Student: One lysine stands out on the target, the protein with UniProt accession F1RD40: it sits in a loop and meets both VH and VL of our antibody Fv.

The target sequence is: FNISVQSGYEAISQELCVVTCLKDLTSVVDIKTSSRPAMIGSLTDGSTETFWESGDEDKNKTKSITISCVKGINASYVSVHVDNSRDIGNKVTSMIFLCGKAVEDLCRIKQIDLDSRHMGWVTSELPGGDHHVIKIELKGPENTLRVRQVKVLGWKEGESIKIAGQISASVAQQKNCEA

The starting design is: VH: QVQLVQSGAEVKKPGASVKVSCKASGYTFTSYDIHWVRQATGQGLEWMGTMNPYSGDTYYAQKFQGRVTMTRNTSISTAYMELSSLRSEDTAVYYCAREGFDYPYFDYWGQGTTVTVSS VL: QSVLTQPPSVSAAPGQKVTISCSGSSSNIWNKYVHWYQQLPGTAPKLLIYDNYQRPSGIPDRFSGSKSGTSATLGITGLQTGDEADYYCGTWDRSLSYGVVFGGGTKLTVL

A model of the two together, with the target as the first chain:
Amino acid sequence: FNISVQSGYEAISQELCVVTCLKDLTSVVDIKTSSRPAMIGSLTDGSTETFWESGDEDKNKTKSITISCVKGINASYVSVHVDNSRDIGNKVTSMIFLCGKAVEDLCRIKQIDLDSRHMGWVTSELPGGDHHVIKIELKGPENTLRVRQVKVLGWKEGESIKIAGQISASVAQQKNCEA
Amino acid sequence: QVQLVQSGAEVKKPGASVKVSCKASGYTFTSYDIHWVRQATGQGLEWMGTMNPYSGDTYYAQKFQGRVTMTRNTSISTAYMELSSLRSEDTAVYYCAREGFDYPYFDYWGQGTTVTVSS
Amino acid sequence: QSVLTQPPSVSAAPGQKVTISCSGSSSNIWNKYVHWYQQLPGTAPKLLIYDNYQRPSGIPDRFSGSKSGTSATLGITGLQTGDEADYYCGTWDRSLSYGVVFGGGTKLTVL
Repeated sequence: FNISVQSGYEAISQELCVVTCLKDLTSVVDIKTSSRPAMIGSLTDGSTETFWESGDEDKNKTKSITISCVKGINASYVSVHVDNSRDIGNKVTSMIFLCGKAVEDLCRIKQIDLDSRHMGWVTSELPGGDHHVIKIELKGPENTLRVRQVKVLGWKEGESIKIAGQISASVAQQKNCEA
Repeated sequence: QVQLVQSGAEVKKPGASVKVSCKASGYTFTSYDIHWVRQATGQGLEWMGTMNPYSGDTYYAQKFQGRVTMTRNTSISTAYMELSSLRSEDTAVYYCAREGFDYPYFDYWGQGTTVTVSS
Repeated sequence: QSVLTQPPSVSAAPGQKVTISCSGSSSNIWNKYVHWYQQLPGTAPKLLIYDNYQRPSGIPDRFSGSKSGTSATLGITGLQTGDEADYYCGTWDRSLSYGVVFGGGTKLTVL
């Protein structure tokens, strides 16, 4: 029996462990932006050629993207695509990731700083447990900023855990699976 | 329970100023902007501006620039709106309202303060 | 006149359905969230619908919101006499007010 042949999946770059089967759940979560909600479609259309750009209704407040998950949706990672090399006047140089059961319960989990030429995905692992809201606070040196894609990776309740435990008893690591 | 409690009714003469208070409870005062909205008798709602209780930054509706000042005292969780050079047209009920999550909609409102400007 | 246009009044019998329109422009409703407020006689406004169609806790599902192009609509089904109130749409506007604007309000009478 070869564990690496049968159970390995790659979804996240960098020396990260791929936990069972990660699926793109972006189409089944609710996404709110702090401004210009008409541009939300650019975040989920699968294209890095389109963008959401923050708007004047942000005033002096921190710009953000908020993701809400219904019951049965277990988000494991959130990924954000920015392109500071193209978006010269709309750069994103810092992201703060928060999560909680509700918007009132958000706790900071991670801050990722980006250089002024960053291009690509920025990924945060989400803590395990009972969170339904993910907030991404965005900062940059300009009055507006751009984000080109958002993805949510995880599993639907009852798909990965049940199948992994029942079908692959010899691969029986519920938590972590190395490729 | 989120609650906004405003000061009592005021009667003023033209040319005077009025300062209305709005005491917040049941949430973290500095985490949500406070807006001020007025309503003349039999009329619609009119937005006056917003104040960020954390920074003290303000953003006023153009119509009220130069006459309105919005402030706060964070140690007692209280927002204030002062309107100067009062005219009879300023007779209205004045509301404070809390901004909702990350967008300017108003999820909780004070009970209103009636300001009457008469000569 | 208001930047957001609402009919001044609407009426319907108990148990019926009514809709209230809110017409705006590309500087507001088109690319901003739209909200609805109910004001019962002699009271402060109360949030009814936020972010186009979301209901706060405690608002029954017979109240609904929708948005198409530069217009938003509040729907009320199963009308009750306690629904008799003024209804206001609100949103952000970047053209004239450069801030929050409300519609002129719609008086709902339940006959």

Tutor: That is target Lys59, with each chain numbered sequentially. The complexes are modeled and the binding outcomes predicted from them, so neither is measured. Binder residues carry a VH or VL label, and each candidate is compared with the template, meaning the best design so far.

Student: Does changing VL asparagine 31 to tyrosine compromise recognition of the target?

Tutor: Yes, predicted recognition is severely compromised. VL Asn31, in CDR-L1, only grazes target Arg36, Pro37, Ala38 and Glu57. The tyrosine candidate yields no reliable complex, so its contacts are unknown, though the ring may be too bulky beside these loops.

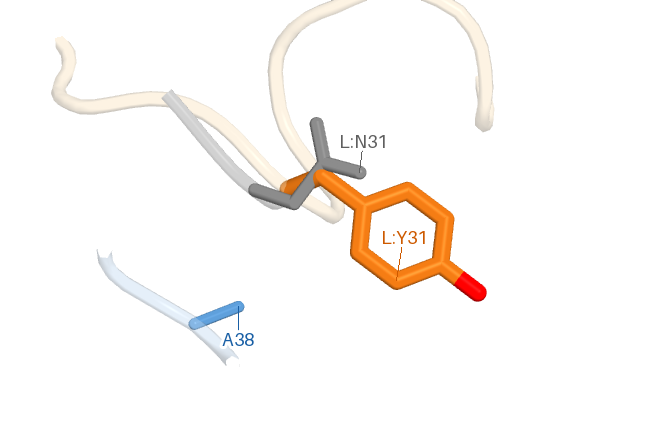
VL asparagine 31 to tyrosine is shown near target Ala38, with the old side chain gray, the new one orange and the target blue. In every panel, a dashed line is a polar contact in that particular model; the description keeps to bonds found in a majority of the models.

Student: I claim that the candidate with VL glutamine 54 to lysine and the template bind about equally. True or false?

Tutor: False; the candidate is predicted to bind far better and becomes the template. In CDR-L2, VL Gln54 hardly reaches Asp30, on a target strand. Lysine forms a salt bridge with that aspartate, and VL Tyr53 gains a hydrogen bond to it. A long, positive side chain seems well suited to this carboxylate.

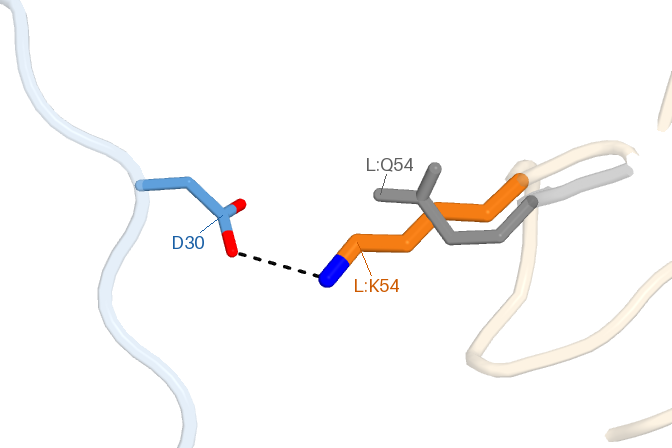
VL glutamine 54 to lysine is shown with target Asp30.

Student: Suppose the template acquires VL asparagine 31 to threonine. Which direction would binding move?

Tutor: Probably nowhere; the prediction stays flat, and the template is kept. Threonine rests against target Ala38, where asparagine makes only glancing contact, but that small nonpolar contact apparently adds little.

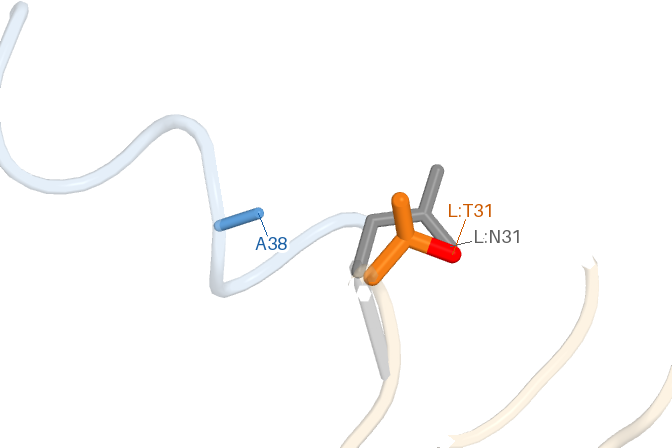
VL asparagine 31 to threonine appears beside target Ala38.

Student: Would VH glutamate 99 to glutamine be a step backward for this binder?

Tutor: Yes, predicted binding worsens greatly. VH Glu99, in CDR-H3, forms salt bridges with target Lys59 and Lys61. With glutamine, the binder cannot be placed with confidence. The two side chains are nearly the same size, which suggests that the negative charge is what matters.

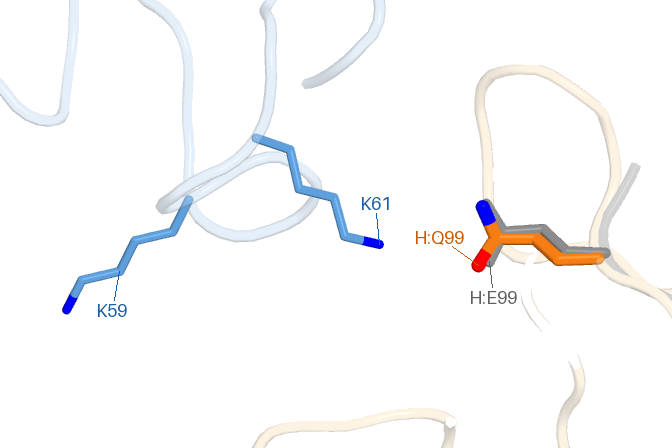
VH glutamate 99 to glutamine is drawn with target Lys59 and Lys61.

Student: Does VL aspartate 51 to glutamate compromise recognition?

Tutor: Yes, modeled recognition suffers badly. VL Asp51, in CDR-L2, lies against target Lys32 and forms a salt bridge with it. The glutamate candidate has no trustworthy structure to inspect. Since the charge is preserved, I infer that the extra methylene fits poorly against this strand.

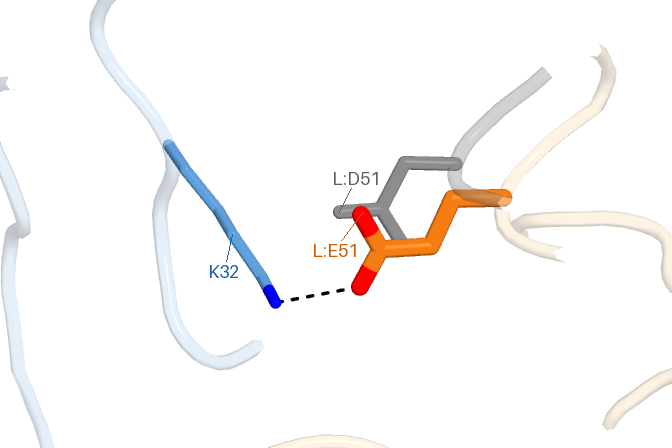
VL aspartate 51 to glutamate is shown with target Lys32.

Student: True or false: the candidate with VL tryptophan 92 to arginine binds about as well as the template?

Tutor: False; it is predicted to bind worse. VL Trp92, in CDR-L3, hydrogen-bonds to target Asp56 and lies against target Glu57 and Lys59. Arginine instead brings a positive charge close to target Lys61, which loses its salt bridge to VH Asp33. VH Phe101 also loses contacts, although others appear, including a salt bridge from VH Asp102 to target Lys32. Repulsion and the loss of the broad ring may both contribute.

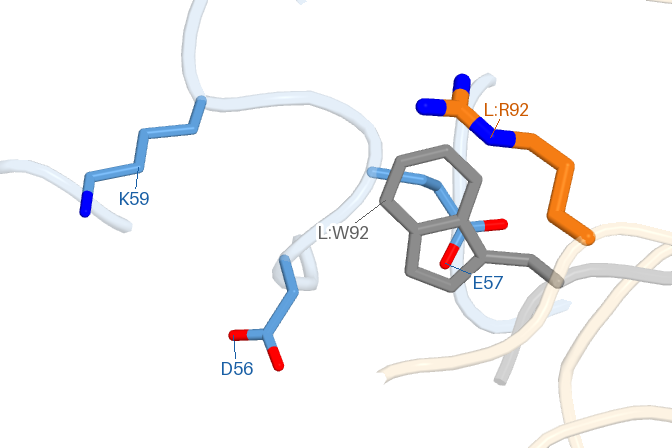
VL tryptophan 92 to arginine appears with target Asp56, Glu57 and Lys59.

Student: If the template takes on VL asparagine 31 to glycine, where does binding go?

Tutor: Most likely nowhere; computed binding is about level, so the template stays. Glycine skims the same target residues as asparagine, while the hydrogen bond from VL Tyr53 to target Asp30 disappears. The asparagine side chain seems to contribute little.

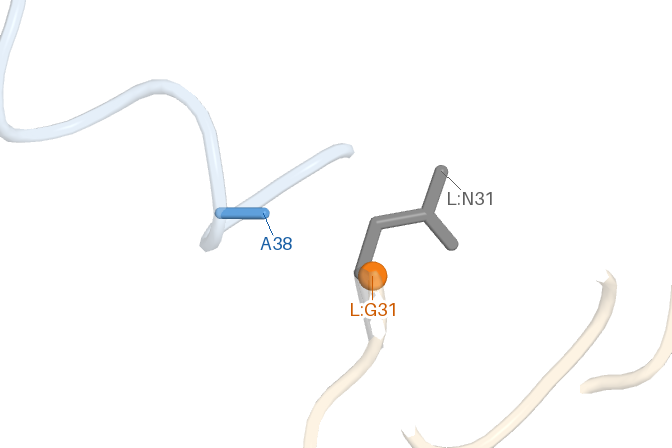
VL asparagine 31 to glycine is drawn near target Ala38.

Student: Would VL asparagine 31 to serine be a step backward?

Tutor: No, it is a predicted step forward, and serine joins VL Lys54 in the template. It still brushes target Arg36, Pro37 and Ala38, but no longer Glu57. A small polar group may suit this spot, though the contacts do not explain why serine outdoes glycine and threonine.

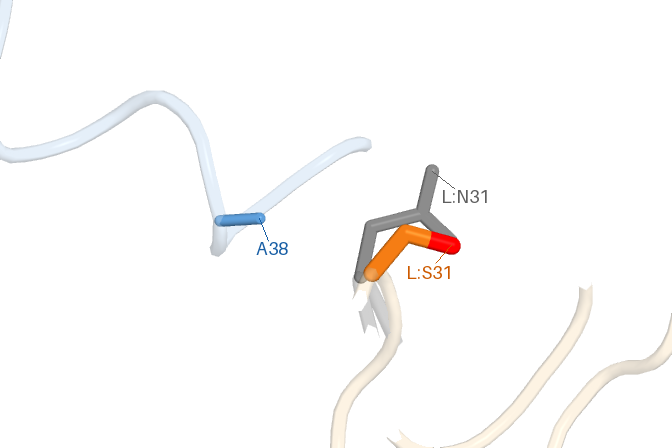
VL asparagine 31 to serine is shown beside target Ala38.

Student: Does VL lysine 32 to valine compromise recognition of the target?

Tutor: Yes, recognition is expected to weaken. VL Lys32, in CDR-L1, forms salt bridges with target Asp56 and Glu57 and lies along the latter. Valine, short and uncharged, just grazes target Pro37 and Glu57. Contacts shift in CDR-H3 too, where VH Phe101 loses its backbone hydrogen bond to target Lys32 and VH Asp102 changes partners. The acidic loop probably favors lysine's reach, its charge or both.

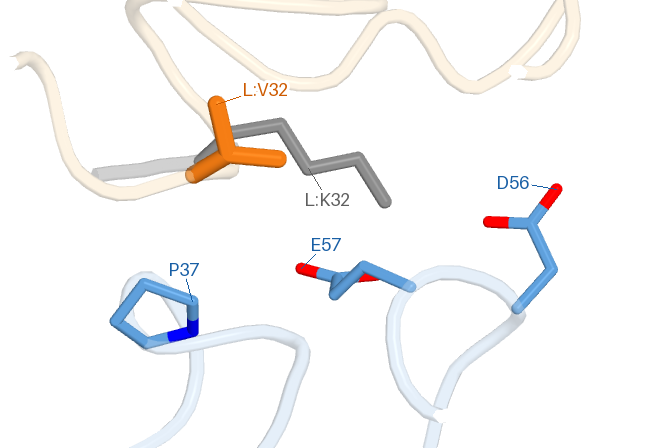
VL lysine 32 to valine appears with target Pro37, Asp56 and Glu57.

Student: My claim is that VH threonine 50 to phenylalanine leaves binding about equal to the template's. True or false?

Tutor: True, the two are predicted to bind about equally, and the replacement is not kept. VH Thr50, in CDR-H2, makes only light contact with target Lys59 in this template. Phenylalanine settles against that lysine, VH Asp33 gains a salt bridge to it, and VL Tyr98 meets target Asp56. These additions bring no evident benefit.

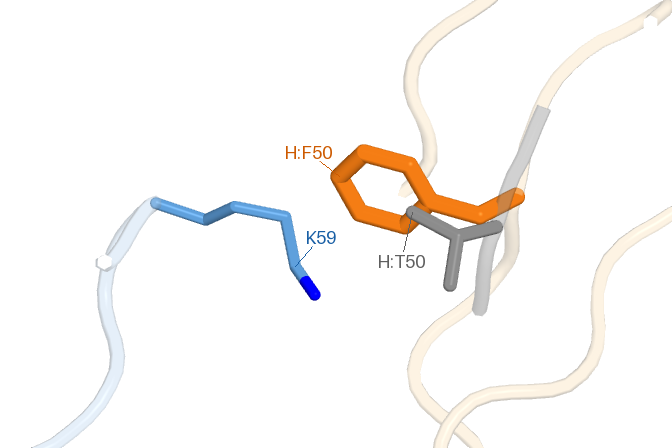
VH threonine 50 to phenylalanine is drawn with target Lys59.

Student: Imagine the template with VH threonine 50 to tryptophan. Which way would binding move?

Tutor: Upward, by the prediction, so this becomes the template. Where threonine scarcely meets target Lys59, tryptophan covers both it and Asn60. The VH Asp33 and VL Tyr98 contacts seen with phenylalanine appear again, and VH Pro104 now rests on target Glu57. The larger ring's reach to Asn60, perhaps with that proline contact, plausibly makes the difference.

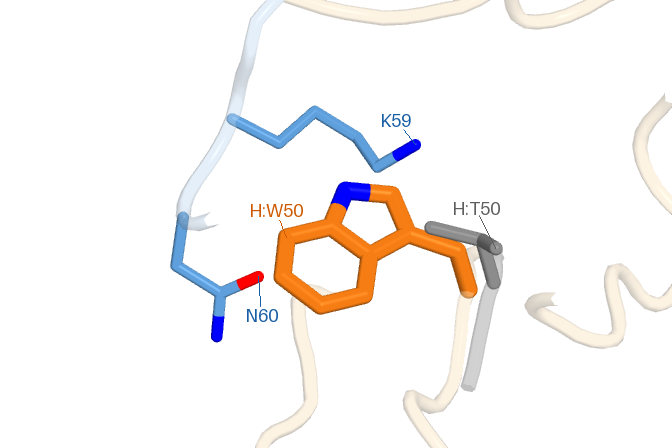
VH threonine 50 to tryptophan is shown with target Lys59 and Asn60.

Student: Would VL arginine 94 to alanine set the binder back?

Tutor: No, predicted binding more or less stands still, as does the template. VL Arg94, in CDR-L3, forms a salt bridge with target Asp56 but also sits near the positive target Arg36. Alanine has only slight contact with Asp56, and VL Ser31 gains a hydrogen bond to target Ala38, backbone to backbone. Removing an attraction and a repulsion together may roughly cancel out.

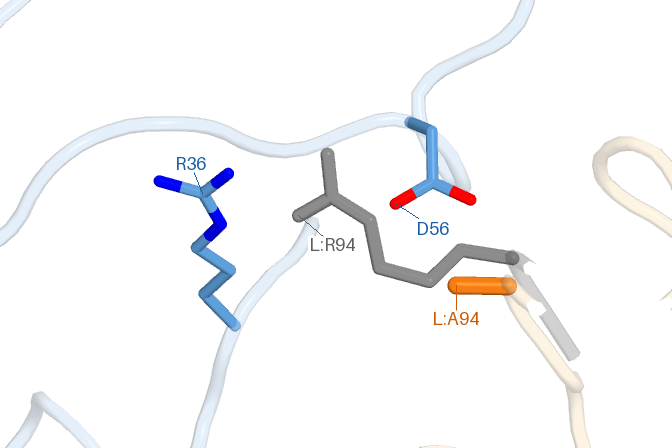
VL arginine 94 to alanine appears with target Arg36 and Asp56.

Student: Is recognition compromised by VL lysine 54 to serine?

Tutor: Yes, heavily, according to the prediction. The salt bridge to target Asp30 is gone, and serine merely brushes target Lys32. Farther off, VH Trp50 leaves target Asn60 and VH Phe101 loses its hold on target Lys32 and Leu106, despite some new CDR-H3 contacts. Glutamine and serine both fall far short of lysine, which points to the charge pair.

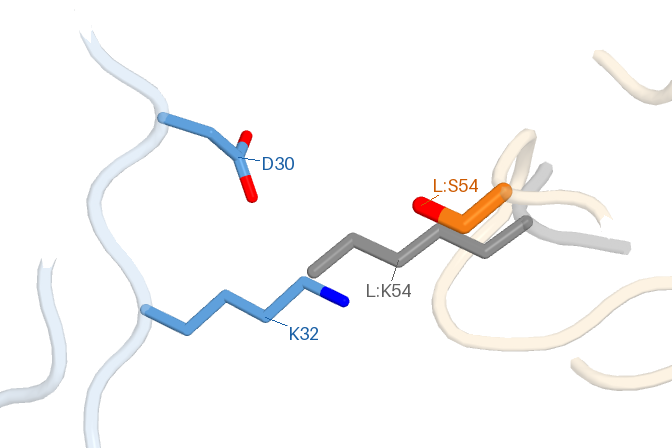
VL lysine 54 to serine is drawn with target Asp30 and Lys32.

Student: Take the claim that the candidate with VL aspartate 51 to lysine binds about as well as the template. True or false?

Tutor: False; its computed binding is far worse. Aspartate's salt bridge to target Lys32 is no longer possible, and no dependable binding arrangement emerges. Facing lysines would be expected to repel. Given the glutamate result, this position seems to need both a negative charge and a short side chain.

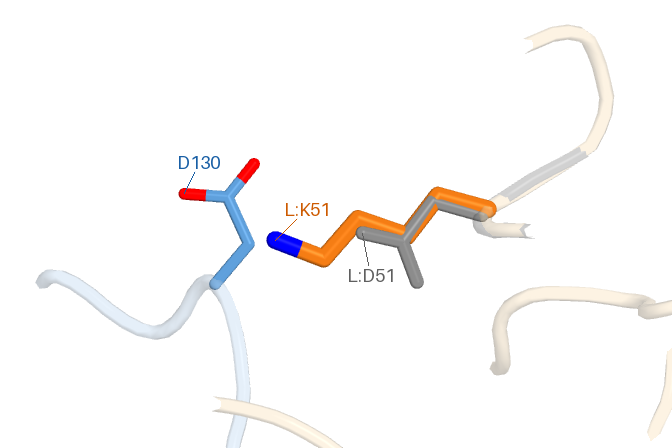
VL aspartate 51 to lysine is shown with target Asp130, with the old binder laid onto the new pose.

Student: And if the template acquires VL arginine 94 to serine, which direction does binding take?

Tutor: Upward, most likely; predicted binding improves, and the replacement is kept. Serine exchanges arginine's salt bridge with target Asp56 for a hydrogen bond and puts no positive charge near target Arg36. It may thus relieve the repulsion while keeping a polar link that alanine cannot offer. The gain comes even though VL Lys32 loses its salt bridges to target Asp56 and Glu57.

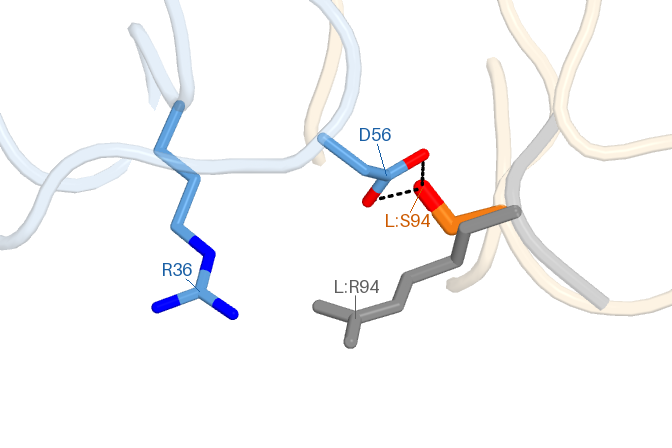
VL arginine 94 to serine appears with target Arg36 and Asp56.

Student: Which design comes out best overall?

Tutor: That last template, which is predicted to bind far better than the start and has a confidently modeled interface. It combines VL glutamine 54 to lysine, VL asparagine 31 to serine, VH threonine 50 to tryptophan and VL arginine 94 to serine.

Its sequence is: VH: QVQLVQSGAEVKKPGASVKVSCKASGYTFTSYDIHWVRQATGQGLEWMGWMNPYSGDTYYAQKFQGRVTMTRNTSISTAYMELSSLRSEDTAVYYCAREGFDYPYFDYWGQGTTVTVSS VL: QSVLTQPPSVSAAPGQKVTISCSGSSSNIWSKYVHWYQQLPGTAPKLLIYDNYKRPSGIPDRFSGSKSGTSATLGITGLQTGDEADYYCGTWDSSLSYGVVFGGGTKLTVL

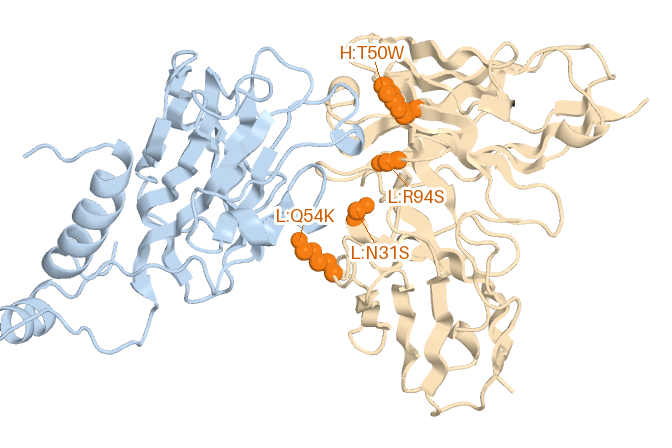
The whole final complex shows the target in pale blue and the binder in pale orange, with side chains that differ from the start as orange spheres.

Student: So what does this target want from a binder?

Tutor: The predictions favor well-placed opposite charges above all: VH Glu99 for target Lys59 and Lys61, VL Asp51 for target Lys32, and VL Lys54 for target Asp30. Along the target loop from Asp56 to Asn60, they favor broad tryptophan rings at VH 50 and VL 92 and a long lysine at VL 32. Serine does best of the residues tried at VL 31 and VL 94. VH Phe101, VH Asp102, VH Tyr103 and VL Tyr33 also supply packing and polar contacts, though no candidate tests them.

The predictions argue against neutralizing those charge pairs, lengthening or reversing the acid at VL 51, putting a bulky ring at VL 31, shortening VL 32 to valine, or placing arginine at VL 92 beside the target's lysines.